# Nanobody edits against an ABM domain-containing protein

The target is an ABM domain-containing protein from Alphaproteobacteria.

Target sequence: MICRYAFFVGTVREGMDEAMRDYVMETMLPLWRRFDGAEQVRVLFGVEQDPDGDPIPLVLAISYQDEAAMNKALESPARYEAKELLPGFFERFLDGHLLHYVMEINSFEPDRS

Starting nanobody, numbered sequentially rather than by an antibody scheme: DVQLVESGGGLVQAGGSLRLSCAASGFTFNDYYTYWGRQAPGKGREWVSGIIGRSISTAYASSVKGRFTISRDNAKNTLYLQMNNLKPEDTALYYCARAEIVGGRLSSYWGQGTQVTVSS

Structure prediction before any mutation:
Amino acid sequence: MICRYAFFVGTVREGMDEAMRDYVMETMLPLWRRFDGAEQVRVLFGVEQDPDGDPIPLVLAISYQDEAAMNKALESPARYEAKELLPGFFERFLDGHLLHYVMEINSFEPDRS
Amino acid sequence: DVQLVESGGGLVQAGGSLRLSCAASGFTFNDYYTYWGRQAPGKGREWVSGIIGRSISTAYASSVKGRFTISRDNAKNTLYLQMNNLKPEDTALYYCARAEIVGGRLSSYWGQGTQVTVSS
Repeated sequence: MICRYAFFVGTVREGMDEAMRDYVMETMLPLWRRFDGAEQVRVLFGVEQDPDGDPIPLVLAISYQDEAAMNKALESPARYEAKELLPGFFERFLDGHLLHYVMEINSFEPDRS
Repeated sequence: DVQLVESGGGLVQAGGSLRLSCAASGFTFNDYYTYWGRQAPGKGREWVSGIIGRSISTAYASSVKGRFTISRDNAKNTLYLQMNNLKPEDTALYYCARAEIVGGRLSSYWGQGTQVTVSS
């Protein structure tokens, strides 16, 4: 199983934090949930970070069975619609940029003493 | 050649209306996010309204919501801004833009703009 992370790196424009979160949840998330073959969709909002790190107010994490499923999802209509929203998202809410990382998932239960 | 040519600006009294047009050429108009911005004298550029090419989804700055309407005609490659109930604060150079994400970053192409002056 793999996860494609989209890191929205940058500074949220002054006064726009709540509006950005609302837009993400009300407008962007419904499209991300329609990606074909997605196993799980997680929306992560930054709450705290190291002072020397790049600010990351938003991360989208979508999990897939494998790379073939992921590549098929990236060609779906919903993915294309979601991409069309990105320029407006950055223009309105975020002075920054987007980085993608595809990672292998290995999940384990914590030890309980 | 990518070109965006704004027209329809002018002098108008407060409470009046104007309709701006932006003629686009040199790219596949339907595929891009397009928007109107404005710049008043001595101020930075302000985003006014945007519209998505493939989906009809619009957004407005709070200062113009309810007074301005963005639209586009994909057959004519033209972006519009209907401005009603104009106020002196709306005085600015209005420009249209095409935007995309290139290498993870916002990349915008702007027109030269059309002047809107609202007298009291």

All structures and binding effects here are a model's predictions, presumably reasonable but never measured.

## CDR2 and the helix around target Glu81

The first mutant carries S57H in CDR2, and the modelled interface improves. Ser57 has no steady partner, whereas His57 hydrogen-bonds to target Glu81 and rests against Leu85. The longer, polar ring probably bridges a gap that serine cannot. Although binder Arg105 loses its hydrogen bond to target His97, this becomes the running best.

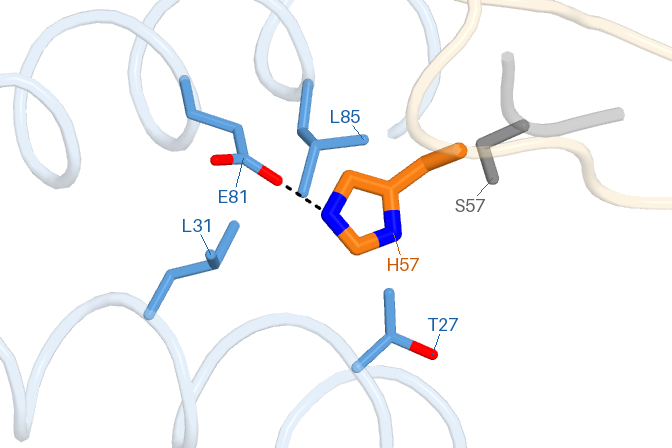
S57H near target Thr27, Leu31, Glu81 and Leu85, with the old side chain gray, the new one orange and target residues blue. These views use one predicted model apiece and draw its polar contacts as dashes; a bond that most other predictions lack is treated as absent in the text.

## CDR1, CDR3 and the surface from target Pro87 to Leu98

Combining Y35R in CDR1 with G104I in CDR3 is predicted to weaken binding greatly. Tyr35 lies against target Glu91 and hydrogen-bonds to it, while Gly104 pairs backbone to backbone with target Leu98, in a strand. The mutant cannot be placed reliably. Losing the ring or crowding the backbone pairing could each be responsible.

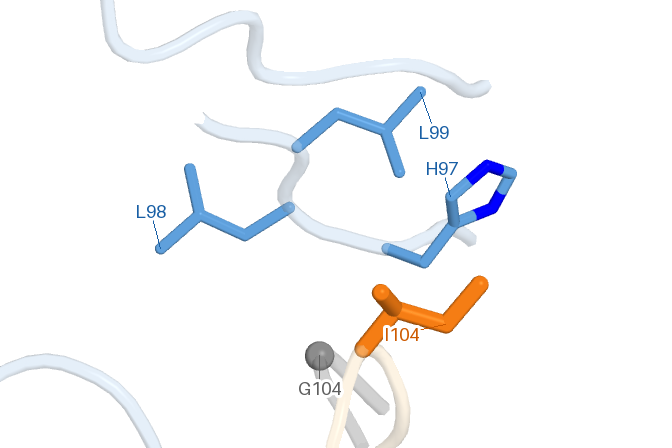
G104I with target His97, Leu98 and Leu99.

A99W, at the base of CDR3, brings a large predicted loss. Binder Ala99 only grazes target Pro87, and with tryptophan there the model finds no convincing complex. A lightly engaged alanine need not have room around it, and the indole probably does not fit.

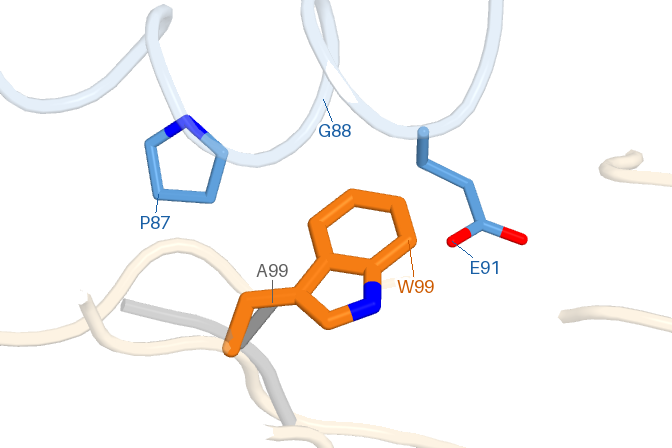
A99W with target Pro87, Gly88 and Glu91.

With the CDR3 edits I101W and S108Y, predicted affinity falls sharply. Ile101 sits on a hydrophobic patch formed by target Leu86, Pro87 and Phe90, while Ser108 hardly reaches Glu91. Both edits add bulk, so crowding is plausible, but the mutant's placement is too uncertain to show it.

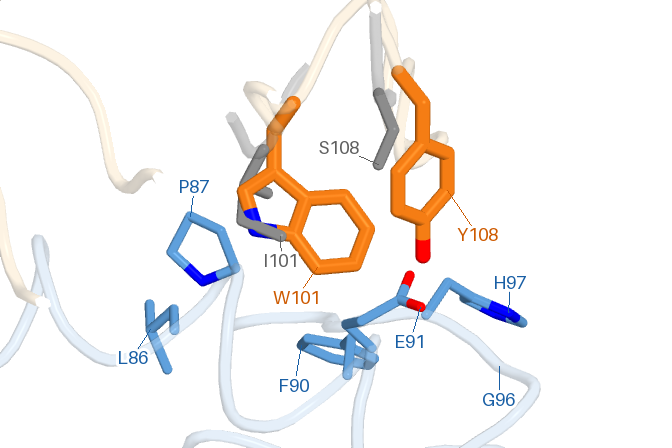
I101W and S108Y laid onto the earlier design's pose, with target Leu86, Pro87, Phe90, Glu91, Gly96 and His97.

E100F in CDR3 is predicted to diminish binding. Glutamate and phenylalanine alike only brush target Pro87, so the ring adds no real packing, and the contacts do not explain the loss.

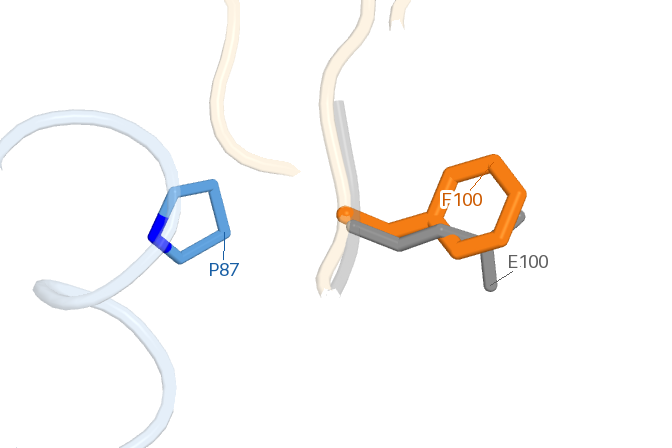
E100F beside target Pro87.

Pairing I56G in CDR2 with L106V in CDR3 leaves predicted affinity about level. Gly56 gives up isoleucine's contact with target Glu81. Val106 keeps target Phe90 and Glu91 but no longer reaches Pro87. A new hydrogen bond from binder Ser108 to target Glu91 may offset these losses. Neither edit is carried forward.

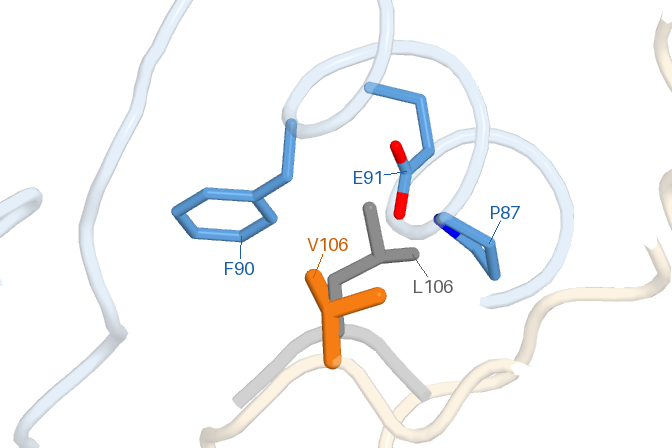
L106V with target Pro87, Phe90 and Glu91.

The next mutant has E100I, and the modelled interface deteriorates. Contact with target Pro87 is marginal before and after. Since two different hydrophobic residues lose here, glutamate may suit a solvent-facing position or support the loop's shape, though the contacts establish neither.

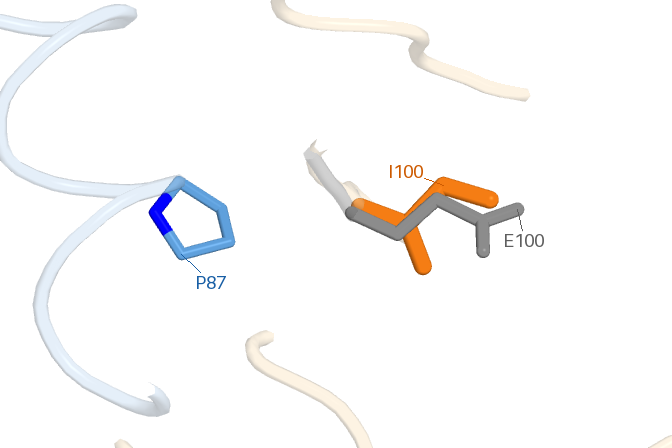
E100I beside target Pro87.

I56R together with L106F gives a large predicted loss. In the running best, Ile56 leans on target Glu81 and Leu106 nestles among Pro87, Phe90 and Glu91. The mutant has no dependable binding geometry. Arginine could in principle pair with the glutamate, but it may disturb CDR2, or the rigid phenyl ring may not fit leucine's space.

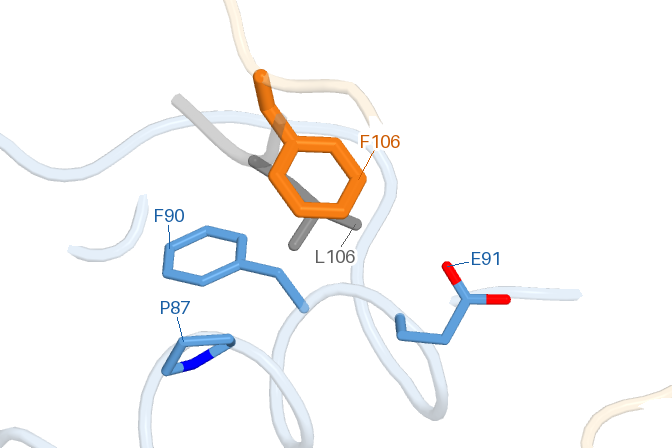
L106F laid onto the earlier design's pose, with target Pro87, Phe90 and Glu91.

## The loops around target Glu84 and Leu86

I52A in CDR2 is predicted to strengthen binding greatly. Ile52 touches target Glu84 and Leu85, and alanine keeps only Glu84. Binder Trp47, in the framework, also loses its contact with target Glu91. However, binder Ser55 now settles against target Glu81 and hydrogen-bonds to Glu84 through both backbone and side chain.

The likely explanation is that isoleucine holds the loop off the helix, so trimming it lets a neighbor engage. I52A joins S57H in the running best.

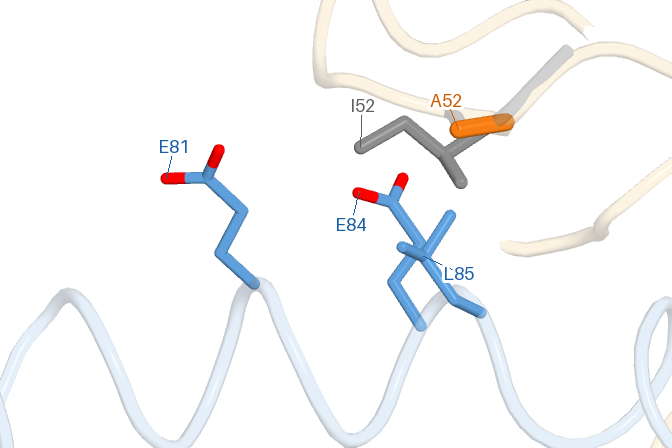
I52A with target Glu81, Glu84 and Leu85.

When G53A in CDR2 is combined with I101W, the modelled interface deteriorates badly. Trp101 keeps isoleucine's partners, target Leu86, Pro87 and Phe90, and adds Leu98. Ala53, like glycine, only skims target Glu84, but binder Ser55 loses its backbone hydrogen bond to that residue. Either the added methyl or the bulky indole could be shifting CDR2.

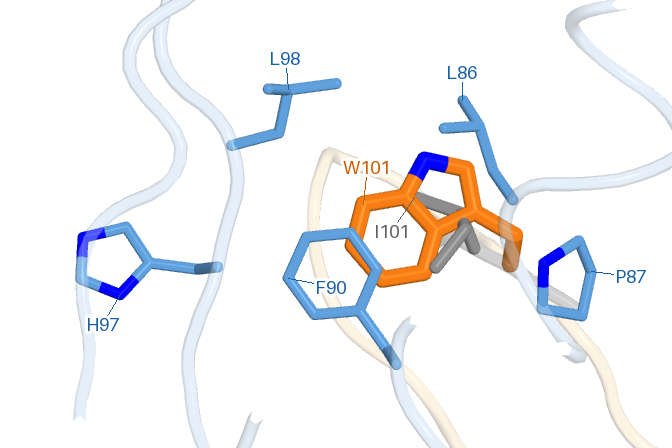
I101W with target Leu86, Pro87, Phe90, His97 and Leu98.

A52T plus I101L yields a predicted gain. Thr52 keeps target Glu84 and recovers Leu85, perhaps because it reaches farther than alanine without isoleucine's bulk. Leu101 lets go of target Pro87 but stays on Leu86 and Phe90, good partners for an aliphatic side chain. The two effects cannot be separated, and both edits enter the running best.

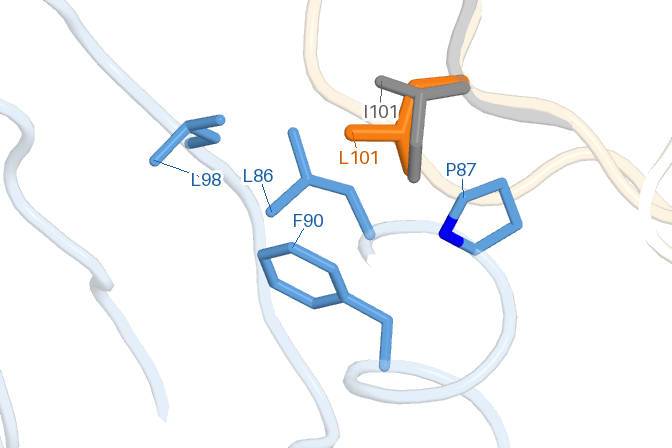
I101L with target Leu86, Pro87, Phe90 and Leu98.

## CDR1 and CDR2 along the helical face

With Y33K in CDR1 and H57R in CDR2, predicted affinity falls steeply. Tyr33 covers target Pro87 and Gly88, while His57 contacts Glu81 and Leu85 and hydrogen-bonds to the former. Replacing both rings with flexible cations leaves no trustworthy pose. Even beside a glutamate-rich helix, positive charge appears to be no substitute for shape.

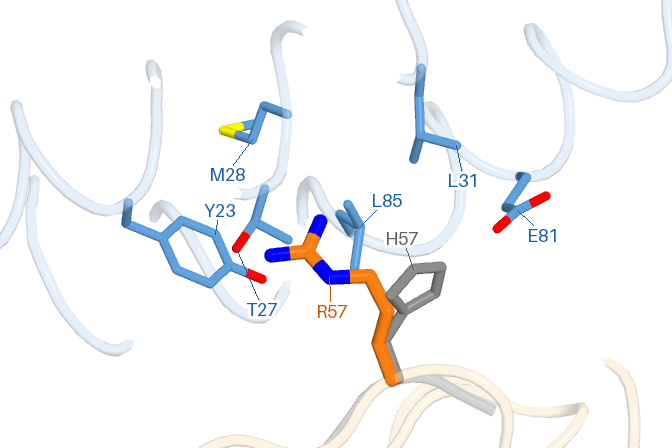
H57R laid onto the earlier design's pose, with target Tyr23, Thr27, Met28, Leu31, Glu81 and Leu85.

Y33Q with the CDR3 edit R105L is predicted to diminish binding markedly. Gln33 trades the ring's packing for a hydrogen bond to the backbone of target Gly88, while Leu105 lies against target His97 as arginine does.

Elsewhere, the backbone of binder Tyr60 gains a hydrogen bond to target Arg92 and binder Ala99 closes on target Pro87, but binder Ser55 loses a hydrogen bond to target Glu84. The missing ring is the likelier cause, although this mutant does not isolate it.

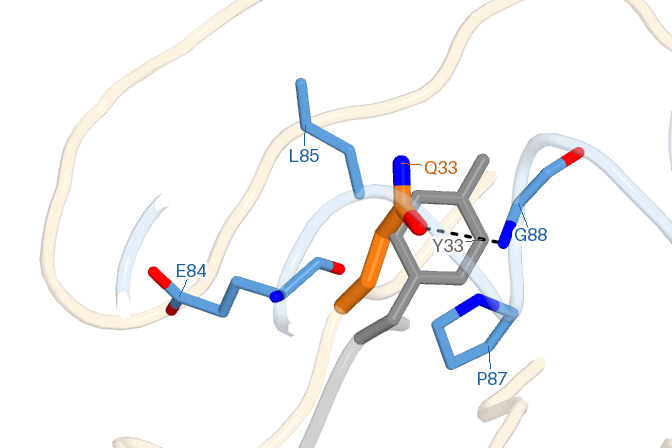
Y33Q with target Glu84, Leu85, Pro87 and Gly88.

H57Y makes little difference to predicted binding. Tyrosine preserves the hydrogen bond to target Glu81 and the contact with Leu85, and exchanges packing against Glu81 for Thr27 and Leu31. Either hydrogen-bonding ring seems adequate, and the running best keeps histidine.

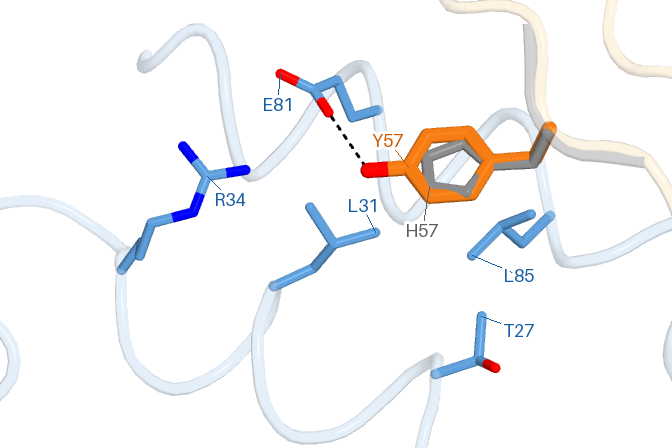
H57Y with target Thr27, Leu31, Arg34, Glu81 and Leu85.

Y33T alongside A59L in CDR2 produces a large predicted loss. Thr33 retains target Pro87 and hydrogen-bonds to the backbone of Glu84, but leaves Gly88. Whereas Ala59 scarcely meets target Arg92, Leu59 presses against Tyr23, Arg92 and Phe93. Binder Trp47 and Leu101 also pick up target Glu91 and Leu98, respectively. These additions may fail to replace the tyrosine, or Leu59 may itself distort the fit.

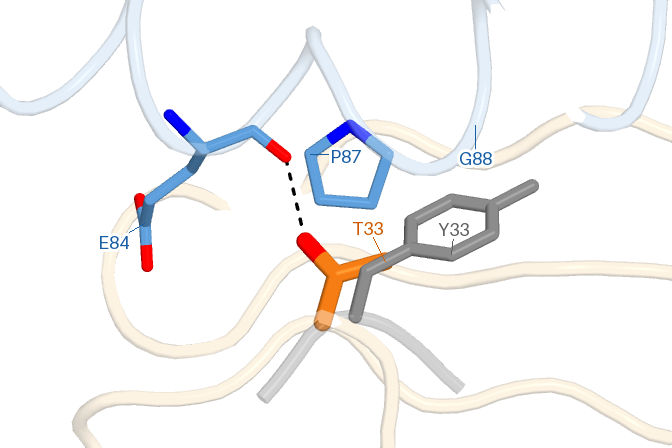
Y33T with target Glu84, Pro87 and Gly88.

Y33G alone is predicted to weaken binding. Glycine makes no lasting contact, so the cover over target Pro87 and Gly88 disappears, though the backbone of binder Tyr60 gains a hydrogen bond to target Arg92. This single edit supports a role for the ring, since proline and glycine present a shallow surface that suits a flat aromatic group.

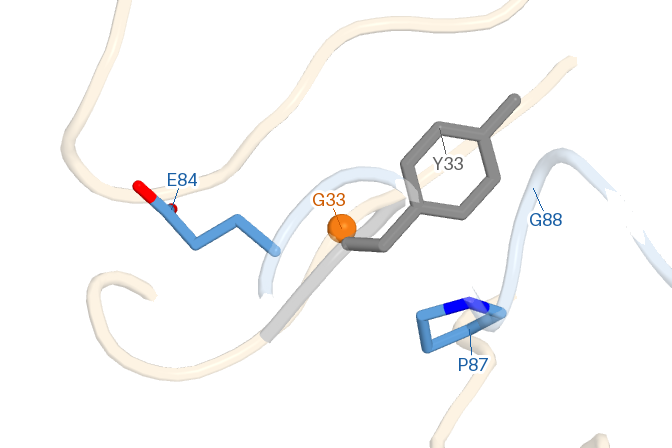
Y33G with target Glu84, Pro87 and Gly88.

## The target strand and its neighboring helix

After R105I in CDR3, the modelled interface is about as good as before. Arg105 rests against target His97, whereas isoleucine makes only glancing contact, which suggests that this packing contributes little. Arginine stays in the running best.

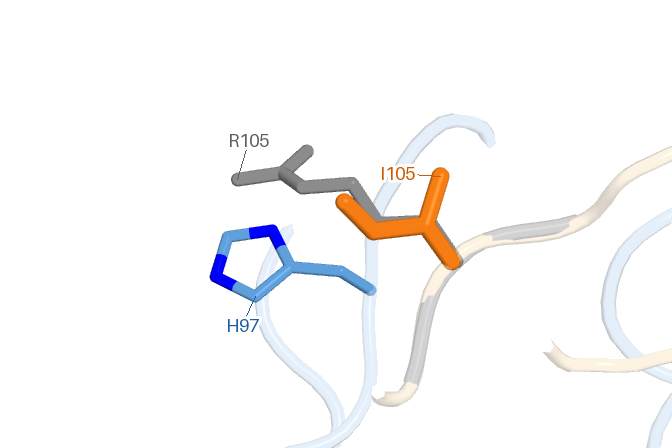
R105I beside target His97.

With L101F, predicted affinity falls. Phenylalanine keeps target Leu86 and Phe90 and adds Pro87 and Leu98. Over in CDR2, however, Thr52 loses target Leu85, and Gly53 loses a backbone hydrogen bond to target Glu84. A large ring here may tilt the binder at CDR2's expense, which would also fit the losses in both tryptophan mutants at this position.

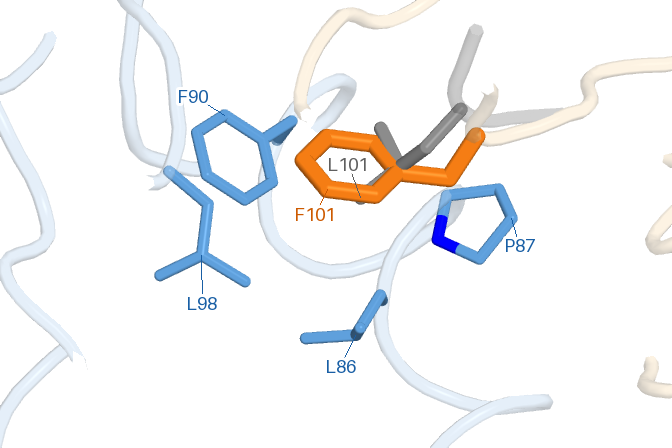
L101F with target Leu86, Pro87, Phe90 and Leu98.

H57A combined with L106E is predicted to weaken binding severely. His57 engages target Glu81 and Leu85, and Leu106 engages Pro87, Phe90 and Glu91, but the mutant cannot be positioned with confidence. Alanine lacks histidine's reach and hydrogen bond, while Glu106 would put a negative charge on a nonpolar patch beside another glutamate. Either could account for the result.

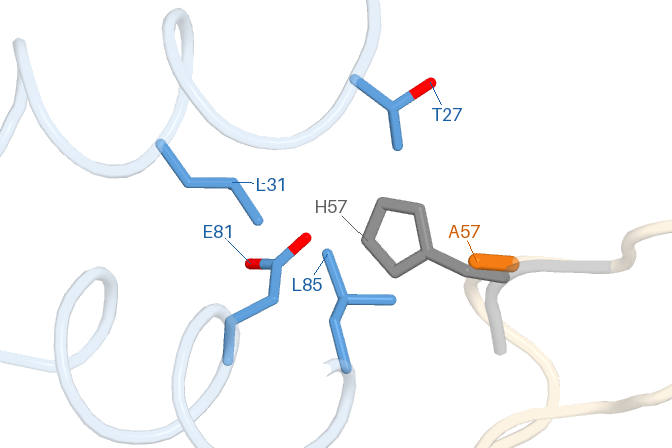
H57A laid onto the earlier design's pose, with target Thr27, Leu31, Glu81 and Leu85.

## The whole interface

The best design of the series carries I52T, S57H and I101L relative to the start. Its interface is modelled with confidence, and it shows a large predicted gain over the starting nanobody.

Final sequence: DVQLVESGGGLVQAGGSLRLSCAASGFTFNDYYTYWGRQAPGKGREWVSGITGRSIHTAYASSVKGRFTISRDNAKNTLYLQMNNLKPEDTALYYCARAELVGGRLSSYWGQGTQVTVSS

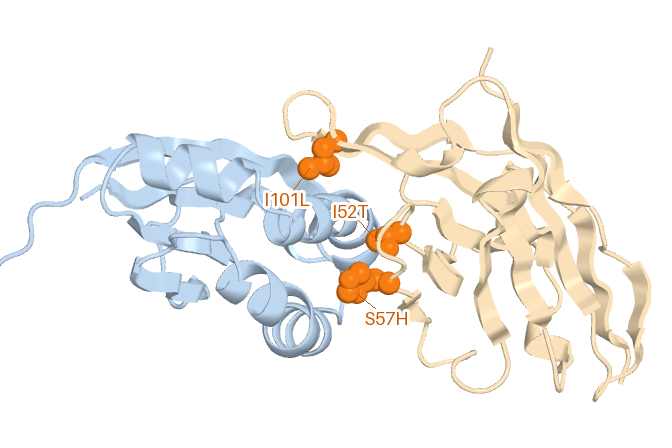
The final complex, with the target pale blue, the binder pale orange and side chains that differ from the start as orange spheres.

The predictions favor a binder that lies close along the target helix from Glu81 to Arg92. At the end bearing Glu81 and Glu84, that means a compact, hydrogen-bonding CDR2. Position 52 does best with a small residue such as alanine or threonine, with binder Gly53, Arg54 and Ser55 bonding to target Glu84 through their backbones. Position 57 suits histidine or tyrosine, which can bond to target Glu81 while covering Leu85.

Farther along, the favored design has Tyr33 over target Pro87 and Gly88, and medium aliphatic residues at 101 and 106 around target Phe90. Binder Tyr35 bonds to target Glu91, binder Trp47 meets target Arg92, and binder Gly104 pairs with the backbone of target Leu98, although none of these is tested alone. Position 100 prefers glutamate to the hydrophobic residues tried, while 105 appears more tolerant.

The predictions argue against removing the ring at binder position 33, placing large aromatics at 99 or 101 and, less certainly, putting bulk or charge at 106. They favor side chains sized to let all the loops sit on the target together over larger ones that simply touch more of it.